Side-chain swaps in a nanobody against a Plesiocystis pacifica STAS/SEC14 domain-containing protein

The nanobody covers two helical stretches and the adjoining loops of its target, a STAS/SEC14 domain-containing protein from Plesiocystis pacifica. This surface mixes hydrophobic side chains with charged ones. All structures and binding outcomes here are computed from modelled interfaces, and none is measured.

Target sequence: MKHSMQWHDDLLVVAVEGLVKPEEARSLGLQMIEMLSDVRPRLVLLDYTRMTVALSLETRRATREVAEGLTWDRAAIYGITNINRMVLRVLVTLLGMANNTQFFATEAEARAWLQAHHA

Starting nanobody: DVQLQASGGGSVQAGGSLRLSCVASQNVSSFLLLGWYRQVPGSQRERVALIYRDLILYAGSVEGRFTISRDNAKNSIYLQMNNLKPEDSAVYYCRAQRKTSYWGQGTQVTVSS

Folding the sequences together gives this model.
Amino acid sequence: MKHSMQWHDDLLVVAVEGLVKPEEARSLGLQMIEMLSDVRPRLVLLDYTRMTVALSLETRRATREVAEGLTWDRAAIYGITNINRMVLRVLVTLLGMANNTQFFATEAEARAWLQAHHA
Amino acid sequence: DVQLQASGGGSVQAGGSLRLSCVASQNVSSFLLLGWYRQVPGSQRERVALIYRDLILYAGSVEGRFTISRDNAKNSIYLQMNNLKPEDSAVYYCRAQRKTSYWGQGTQVTVSS
Repeated sequence: MKHSMQWHDDLLVVAVEGLVKPEEARSLGLQMIEMLSDVRPRLVLLDYTRMTVALSLETRRATREVAEGLTWDRAAIYGITNINRMVLRVLVTLLGMANNTQFFATEAEARAWLQAHHA
Repeated sequence: DVQLQASGGGSVQAGGSLRLSCVASQNVSSFLLLGWYRQVPGSQRERVALIYRDLILYAGSVEGRFTISRDNAKNSIYLQMNNLKPEDSAVYYCRAQRKTSYWGQGTQVTVSS
């Protein structure tokens, strides 16, 4: 899988590359649930700068399948096109996470926002 | 408080089979995520298999050889391990998760060539 998920200090960093298949969305979602379960605060940085293909309907459905278990205190998403941002904004709203999820143009802005709640 | 009791480990020749069991003190249906992990000394604990509702995820190294399952009536989680290899030797831990994770005490699996 071209996508990555790693801890960088207290921050779970997820990077998406190219196309996200439905099975990849399920796997990433399950891994996020697993890795965030015992952590406070739950801080996530999502790097979409290398995503080259719009999220398919099937991938959106796959994301919803794992969504009930997926929670965070703050998630920052950056490097995403306007069309994909609209799709993800609808998804996070349906998941009840719109207030703690924010979209940014750059990594620096995303990290600054996450760090503003660190102390 | 949730307690998990793991069992079924042992020594087996390469190509053999073992079935691990993990009995929970509460209904396994009450947990969001159930799983098996393994650890060799000096390494991080690695994911082997997970159940989340109808979704099952296996580590690539065990796919096709291991099967995770649950029995809600017996409050148990199982790992059927077939075609065992020496690199499968480890302490195996079960995990049950709601808001926090609960871990079994581990059961040793030793596969000799």

Numbering runs sequentially along each chain, with no antibody scheme. At the start, binder Y52 in CDR2 lies against target L30, I33 and V66, while binder R53 pairs with target E68. Target E34 is surrounded by binder L33, Y37, R47, L50 and R95, and CDR3 hydrogen-bonds to target S37 and D38. Every swap is in the binder, and each candidate is built on and compared with the baseline, the best design so far.

1. When introduced together, L50K, L55I and S101L are predicted to impair binding severely. In the baseline, L50 rests against target E34, L55 meets target R26, and S101 hydrogen-bonds to target S37 and D38. Leucine lacks serine's hydroxyl, but the candidate cannot be placed reliably, so no swap can be singled out.

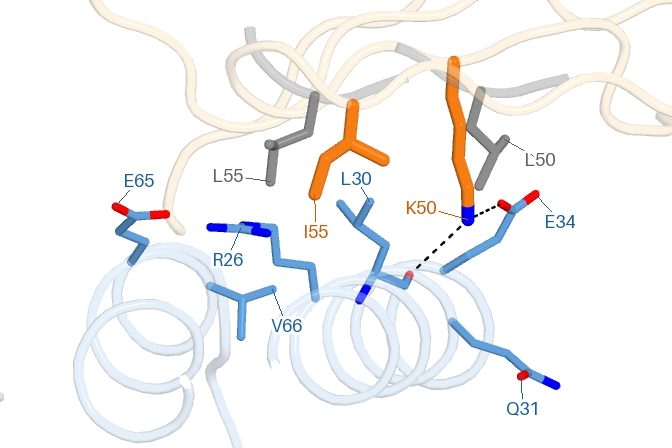
L50K and L55I near target R26, L30, E34 and E65, with old side chains gray, new ones orange and target residues blue. Here and below, any dashes link polar atoms that lie close in one sampled model; some don't hold up in repeat predictions, and the text doesn't count them.

2. One would expect the R53K/L57E variant to bind more tightly than the baseline. K53 keeps the salt bridge to target E68, lies against that residue and adds a hydrogen bond to the target E65 backbone. E57 touches target L30, as leucine did. Binder R95 gains close contact with target E34 but loses its bridge to target D38. The swaps' contributions cannot be separated, and both carry forward.

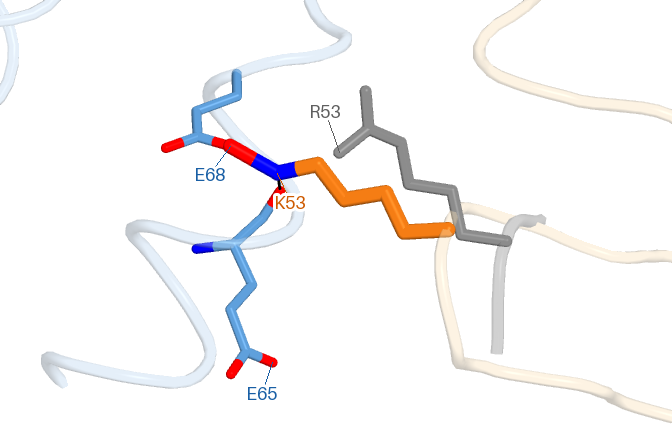
R53K beside target E65 and E68.

3. Predicted consequence of T100L with S101Y: greatly weakened binding. Baseline T100 only grazes target S37, R40 and R42, while S101 hydrogen-bonds to target S37. Larger side chains may crowd this part of CDR3, though there is no dependable model of the complex to confirm it.

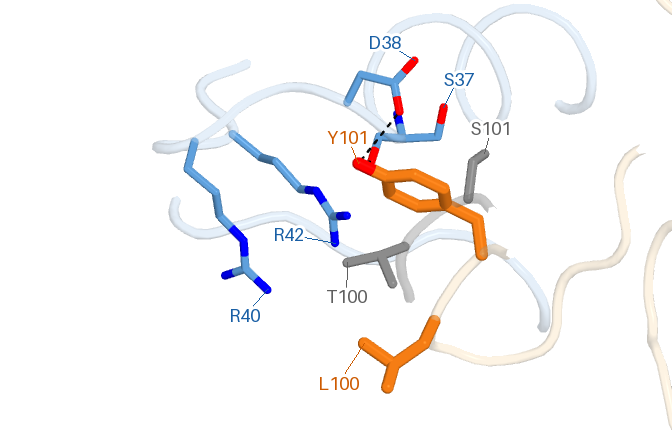
T100L and S101Y near target S37, D38, R40 and R42.

4. In this binder, R95K with Q97R is predicted to impair binding sharply. R95 hydrogen-bonds to target S37 and the target E34 backbone, and Q97 to the target I33 backbone. The candidate's placement is uncertain. Lysine keeps arginine's charge without its spread of donors, and arginine is longer than glutamine, so either swap could disturb these bonds.

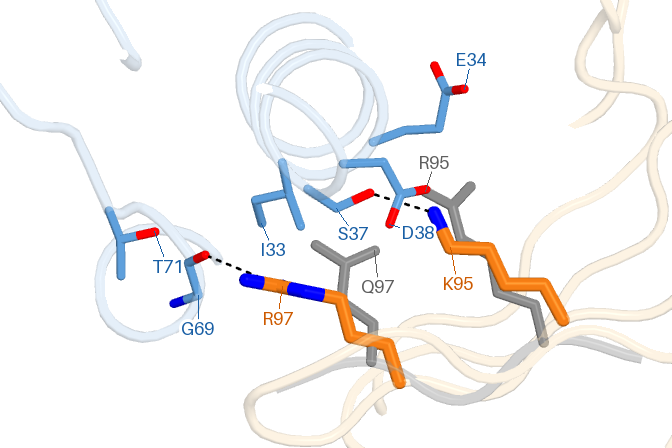
R95K and Q97R near target I33, E34, S37 and D38.

5. The L50D/T100I variant would be expected to bind far more weakly. Both original residues make only marginal contact, L50 with target L30 and E34, and T100 with target S37, R40 and R42. Aspartate might repel target E34, but no convincing bound arrangement emerges, and the contacts leave the cause open.

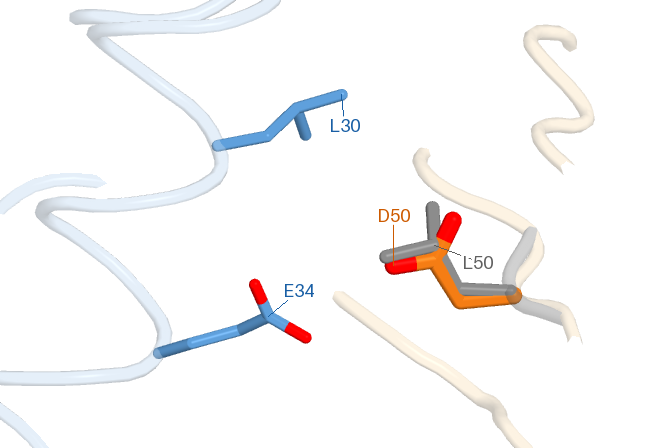
L50D laid onto the earlier design's pose, with target L30 and E34.

6. Computed consequence of K99D: strengthened binding. K99 in CDR3 holds target R42 through a backbone hydrogen bond. D99 keeps that bond and adds salt bridges to target R40 and R42, while binder E57 gains a hydrogen bond to target S27. Turning a positive charge negative beside these arginines probably explains the gain. K99D joins the baseline.

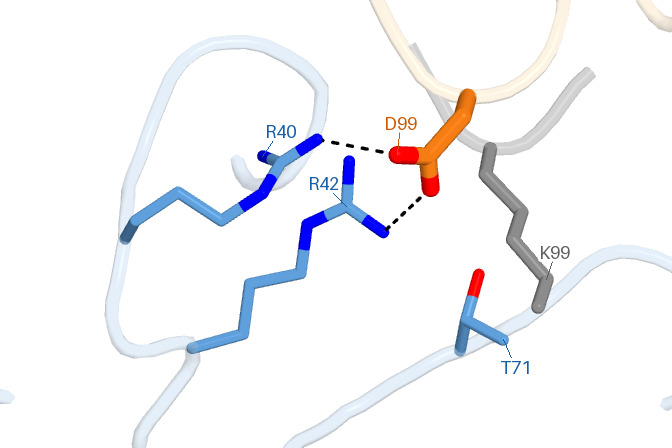
K99D with target R40, R42 and T71.

7. Introduced together, Y52T, K53R and Q97N greatly impair predicted binding. Y52 covers target L30, I33, V66 and G69 and hydrogen-bonds to the target backbone at E65 and G69. K53 pairs with target E68, and Q97 bonds to the target I33 backbone. Threonine and asparagine may be too short for their roles, but the new contacts cannot be assigned with confidence.

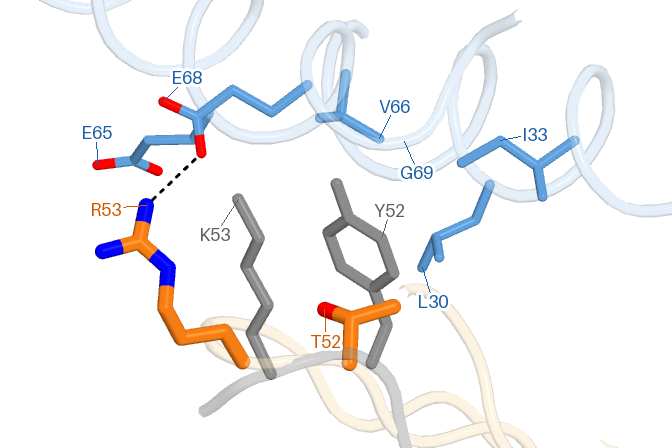
Y52T and K53R near target L30, I33, V66 and E68.

8. One would expect the L32Y variant to bind more weakly than the baseline. Tyrosine at this CDR1 position meets target G69, as leucine does. Farther away, binder T100 gains a bond to the target S37 backbone, but binder D99 loses its bridges to target R40 and R42, and binder E57 its bond to target S27. The ring may shift how the nanobody sits.

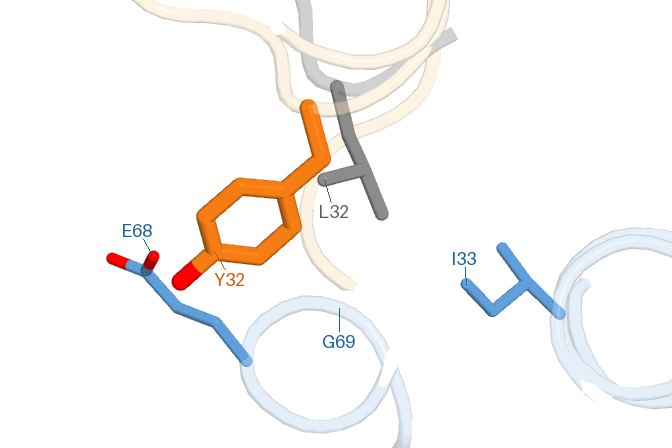
L32Y beside target I33, E68 and G69.

9. Modelled consequence of S101I: weakened binding. Serine's hydrogen bond to target S37 and its backbone bond to target D38 give way to simple contact with those residues. Binder R95 also loses its bond to the target E34 backbone, and binder D99 its bridge to target R40. A branched side chain seems to displace the neighbouring polar contacts.

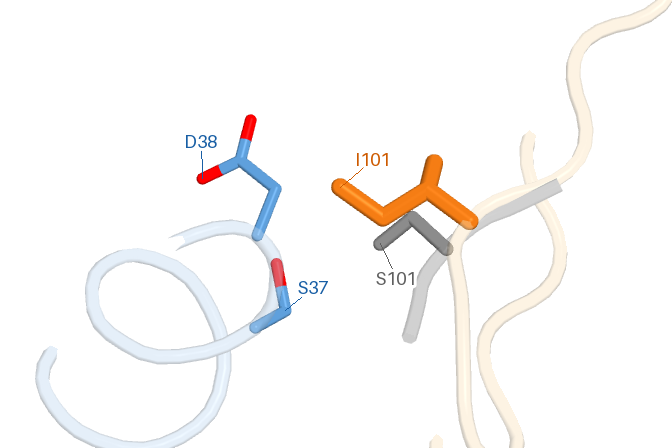
S101I beside target S37 and D38.

10. When introduced alone, Y52H is predicted to impair binding severely. Histidine still touches target L30 and I33, but loses tyrosine's contact with target V66 and G69 and its bonds to the target E65 and G69 backbone. Binder Q97 also lets go of the target I33 backbone. The smaller ring apparently cannot span both helical stretches.

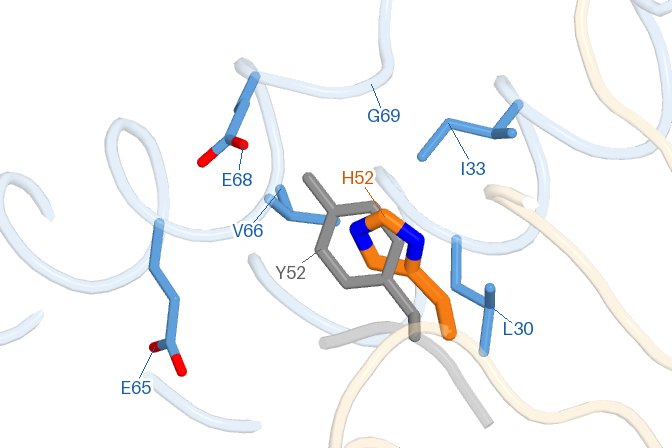
Y52H among target L30, I33, E65, V66 and G69.

11. The R95I variant would be expected to bind far more weakly. Baseline R95 forms a salt bridge with target E34 and hydrogen-bonds to its backbone and to target S37. An isoleucine side chain can supply none of these, a likely reason for the drop, although the candidate has no trustworthy placement.

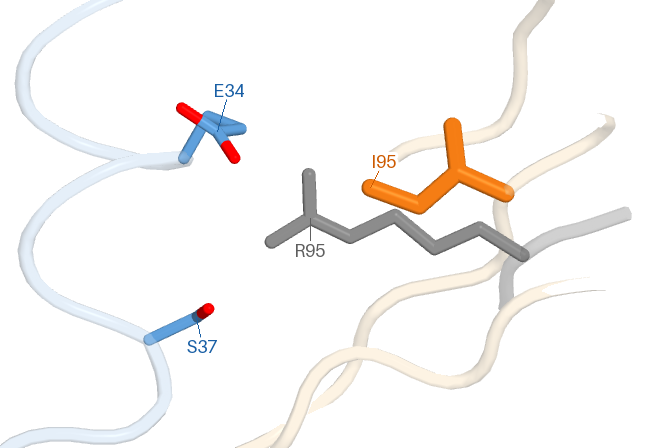
R95I beside target E34 and S37.

12. Predicted consequence of K53R with S101I: weakened binding. Arginine preserves the salt bridge to target E68, while I101 again trades hydrogen bonds to target S37 and D38 for plain contact. The losses at binder R95 and D99 repeat those of candidate 9, which points to isoleucine as the main cause.

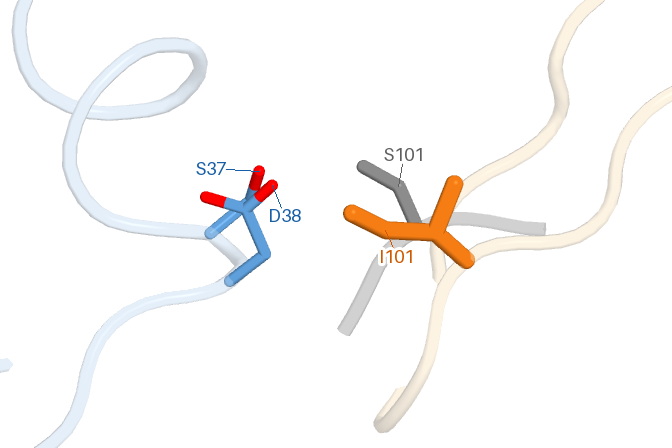
S101I with target S37 and D38.

13. In this binder, Q97R with S101E strongly impairs computed binding. Baseline Q97 bonds to the target I33 backbone, and S101 to target S37 and D38. Arginine may not fit glutamine's space, and glutamate may repel target D38. With the binding mode unresolved, both remain conjecture.

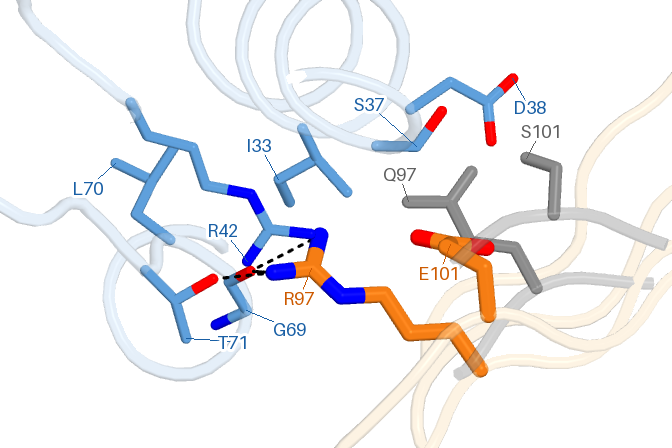
Q97R and S101E near target I33, S37, D38 and R42.

14. One would expect the L50W/L55F variant to bind more weakly than the baseline. W50 presses against target L30, Q31 and E34, where leucine hardly reaches, and F55 adds target E65 to the existing contact with target R26. However, the salt bridge from binder R47 to target E34 disappears. The added bulk may cost more there than it gains in contact.

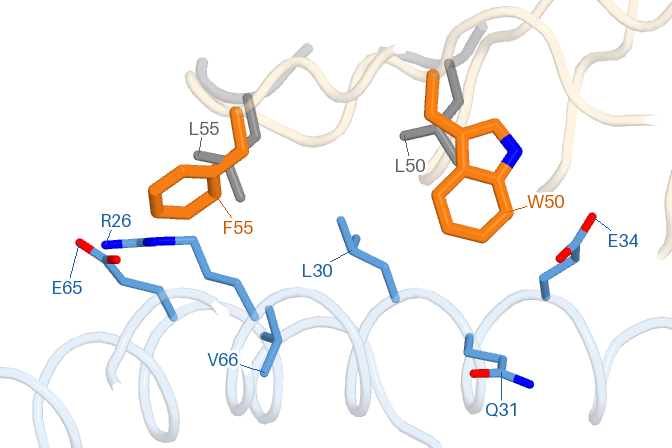
L50W and L55F near target R26, L30, Q31, E34 and E65.

15. Computed consequence of L50R with L55E: greatly weakened binding. L50 sits just at the edge of target L30 and E34, and L55 lies along target R26. The new charges look complementary to target E34 and R26, yet the candidate settles into no reliable position. The contacts do not explain this result.

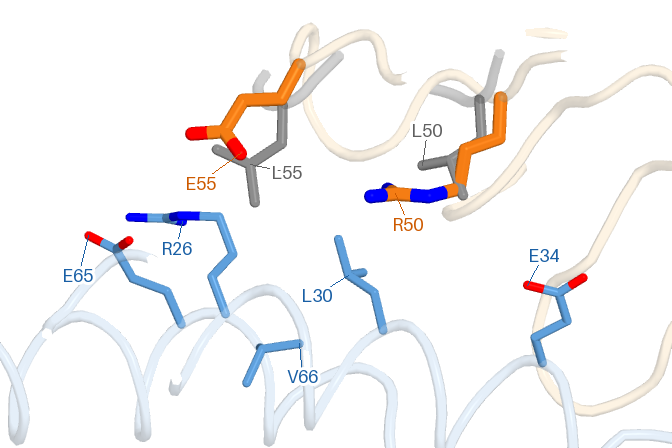
L50R and L55E near target R26, L30, E34 and E65.

16. When introduced into this binder, L32Q is predicted to impair binding. Glutamine keeps leucine's contact with target G69 and adds a hydrogen bond to its backbone, so the contacts alone do not account for the loss. One possibility is that the bond fails to repay the cost of taking an amide out of water.

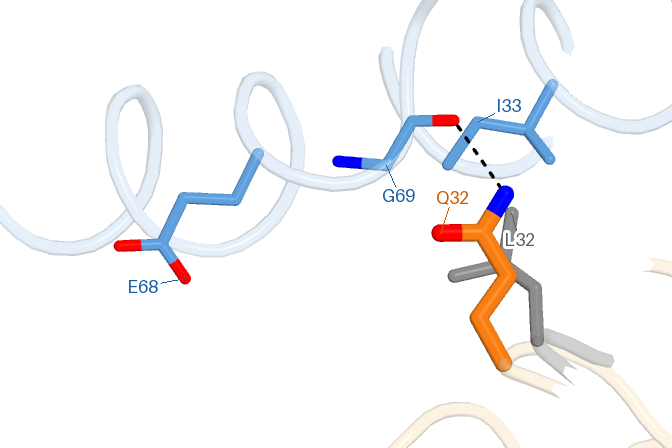
L32Q beside target I33, E68 and G69.

17. The L55I/T100S/S101A variant would be expected to bind more tightly. I55 keeps contact with target R26 and also reaches target E65. S100 hydrogen-bonds to target D38, which threonine only skims. A101 gives up the bond to target S37 but retains the backbone bond to target D38. Small side chains may let CDR3 sit closer, though no swap is isolated. All three carry forward.

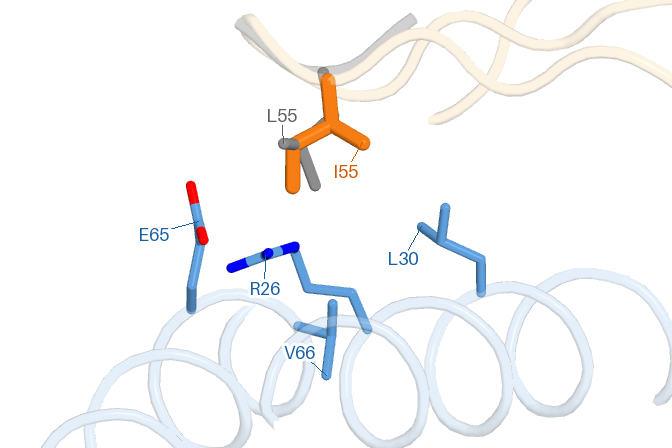
L55I near target R26, L30, E65 and V66.

Candidate 17 is the best design overall, carrying R53K, L55I, L57E, K99D, T100S and S101A. Its predicted binding is far better than that of the starting nanobody, and its interface is modelled with moderate confidence.

Final nanobody: DVQLQASGGGSVQAGGSLRLSCVASQNVSSFLLLGWYRQVPGSQRERVALIYKDIIEYAGSVEGRFTISRDNAKNSIYLQMNNLKPEDSAVYYCRAQRDSAYWGQGTQVTVSS

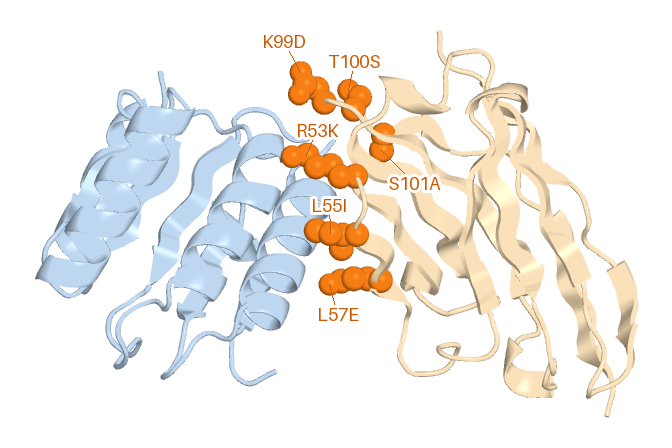
The whole final complex, with the target pale blue, the binder pale orange and side chains that differ from the start as orange spheres.

Against this target, the predictions favor tyrosine at binder position 52, long enough to cover target L30, I33 and V66 while bonding to the backbone at E65 and G69. They also favor keeping binder Y37 and R47 on target E34, and binder R95 and Q97 on the target backbone at E34 and I33. Charge pairing suits binder K53 opposite target E68 and, most clearly, binder D99 near target R40 and R42. Binder E57 fits beside target S27 and L30. Aliphatic side chains are preferred at binder positions 32, 50 and 55, and small ones at 100 and 101, next to target D38.

The predictions disfavor histidine at binder position 52, isoleucine at 95 or 101, and tyrosine or glutamine at 32. They also argue against charged or aromatic residues at 50 and 55, larger hydrophobic ones at 100, and replacements for Q97, although those swaps appear only in combinations.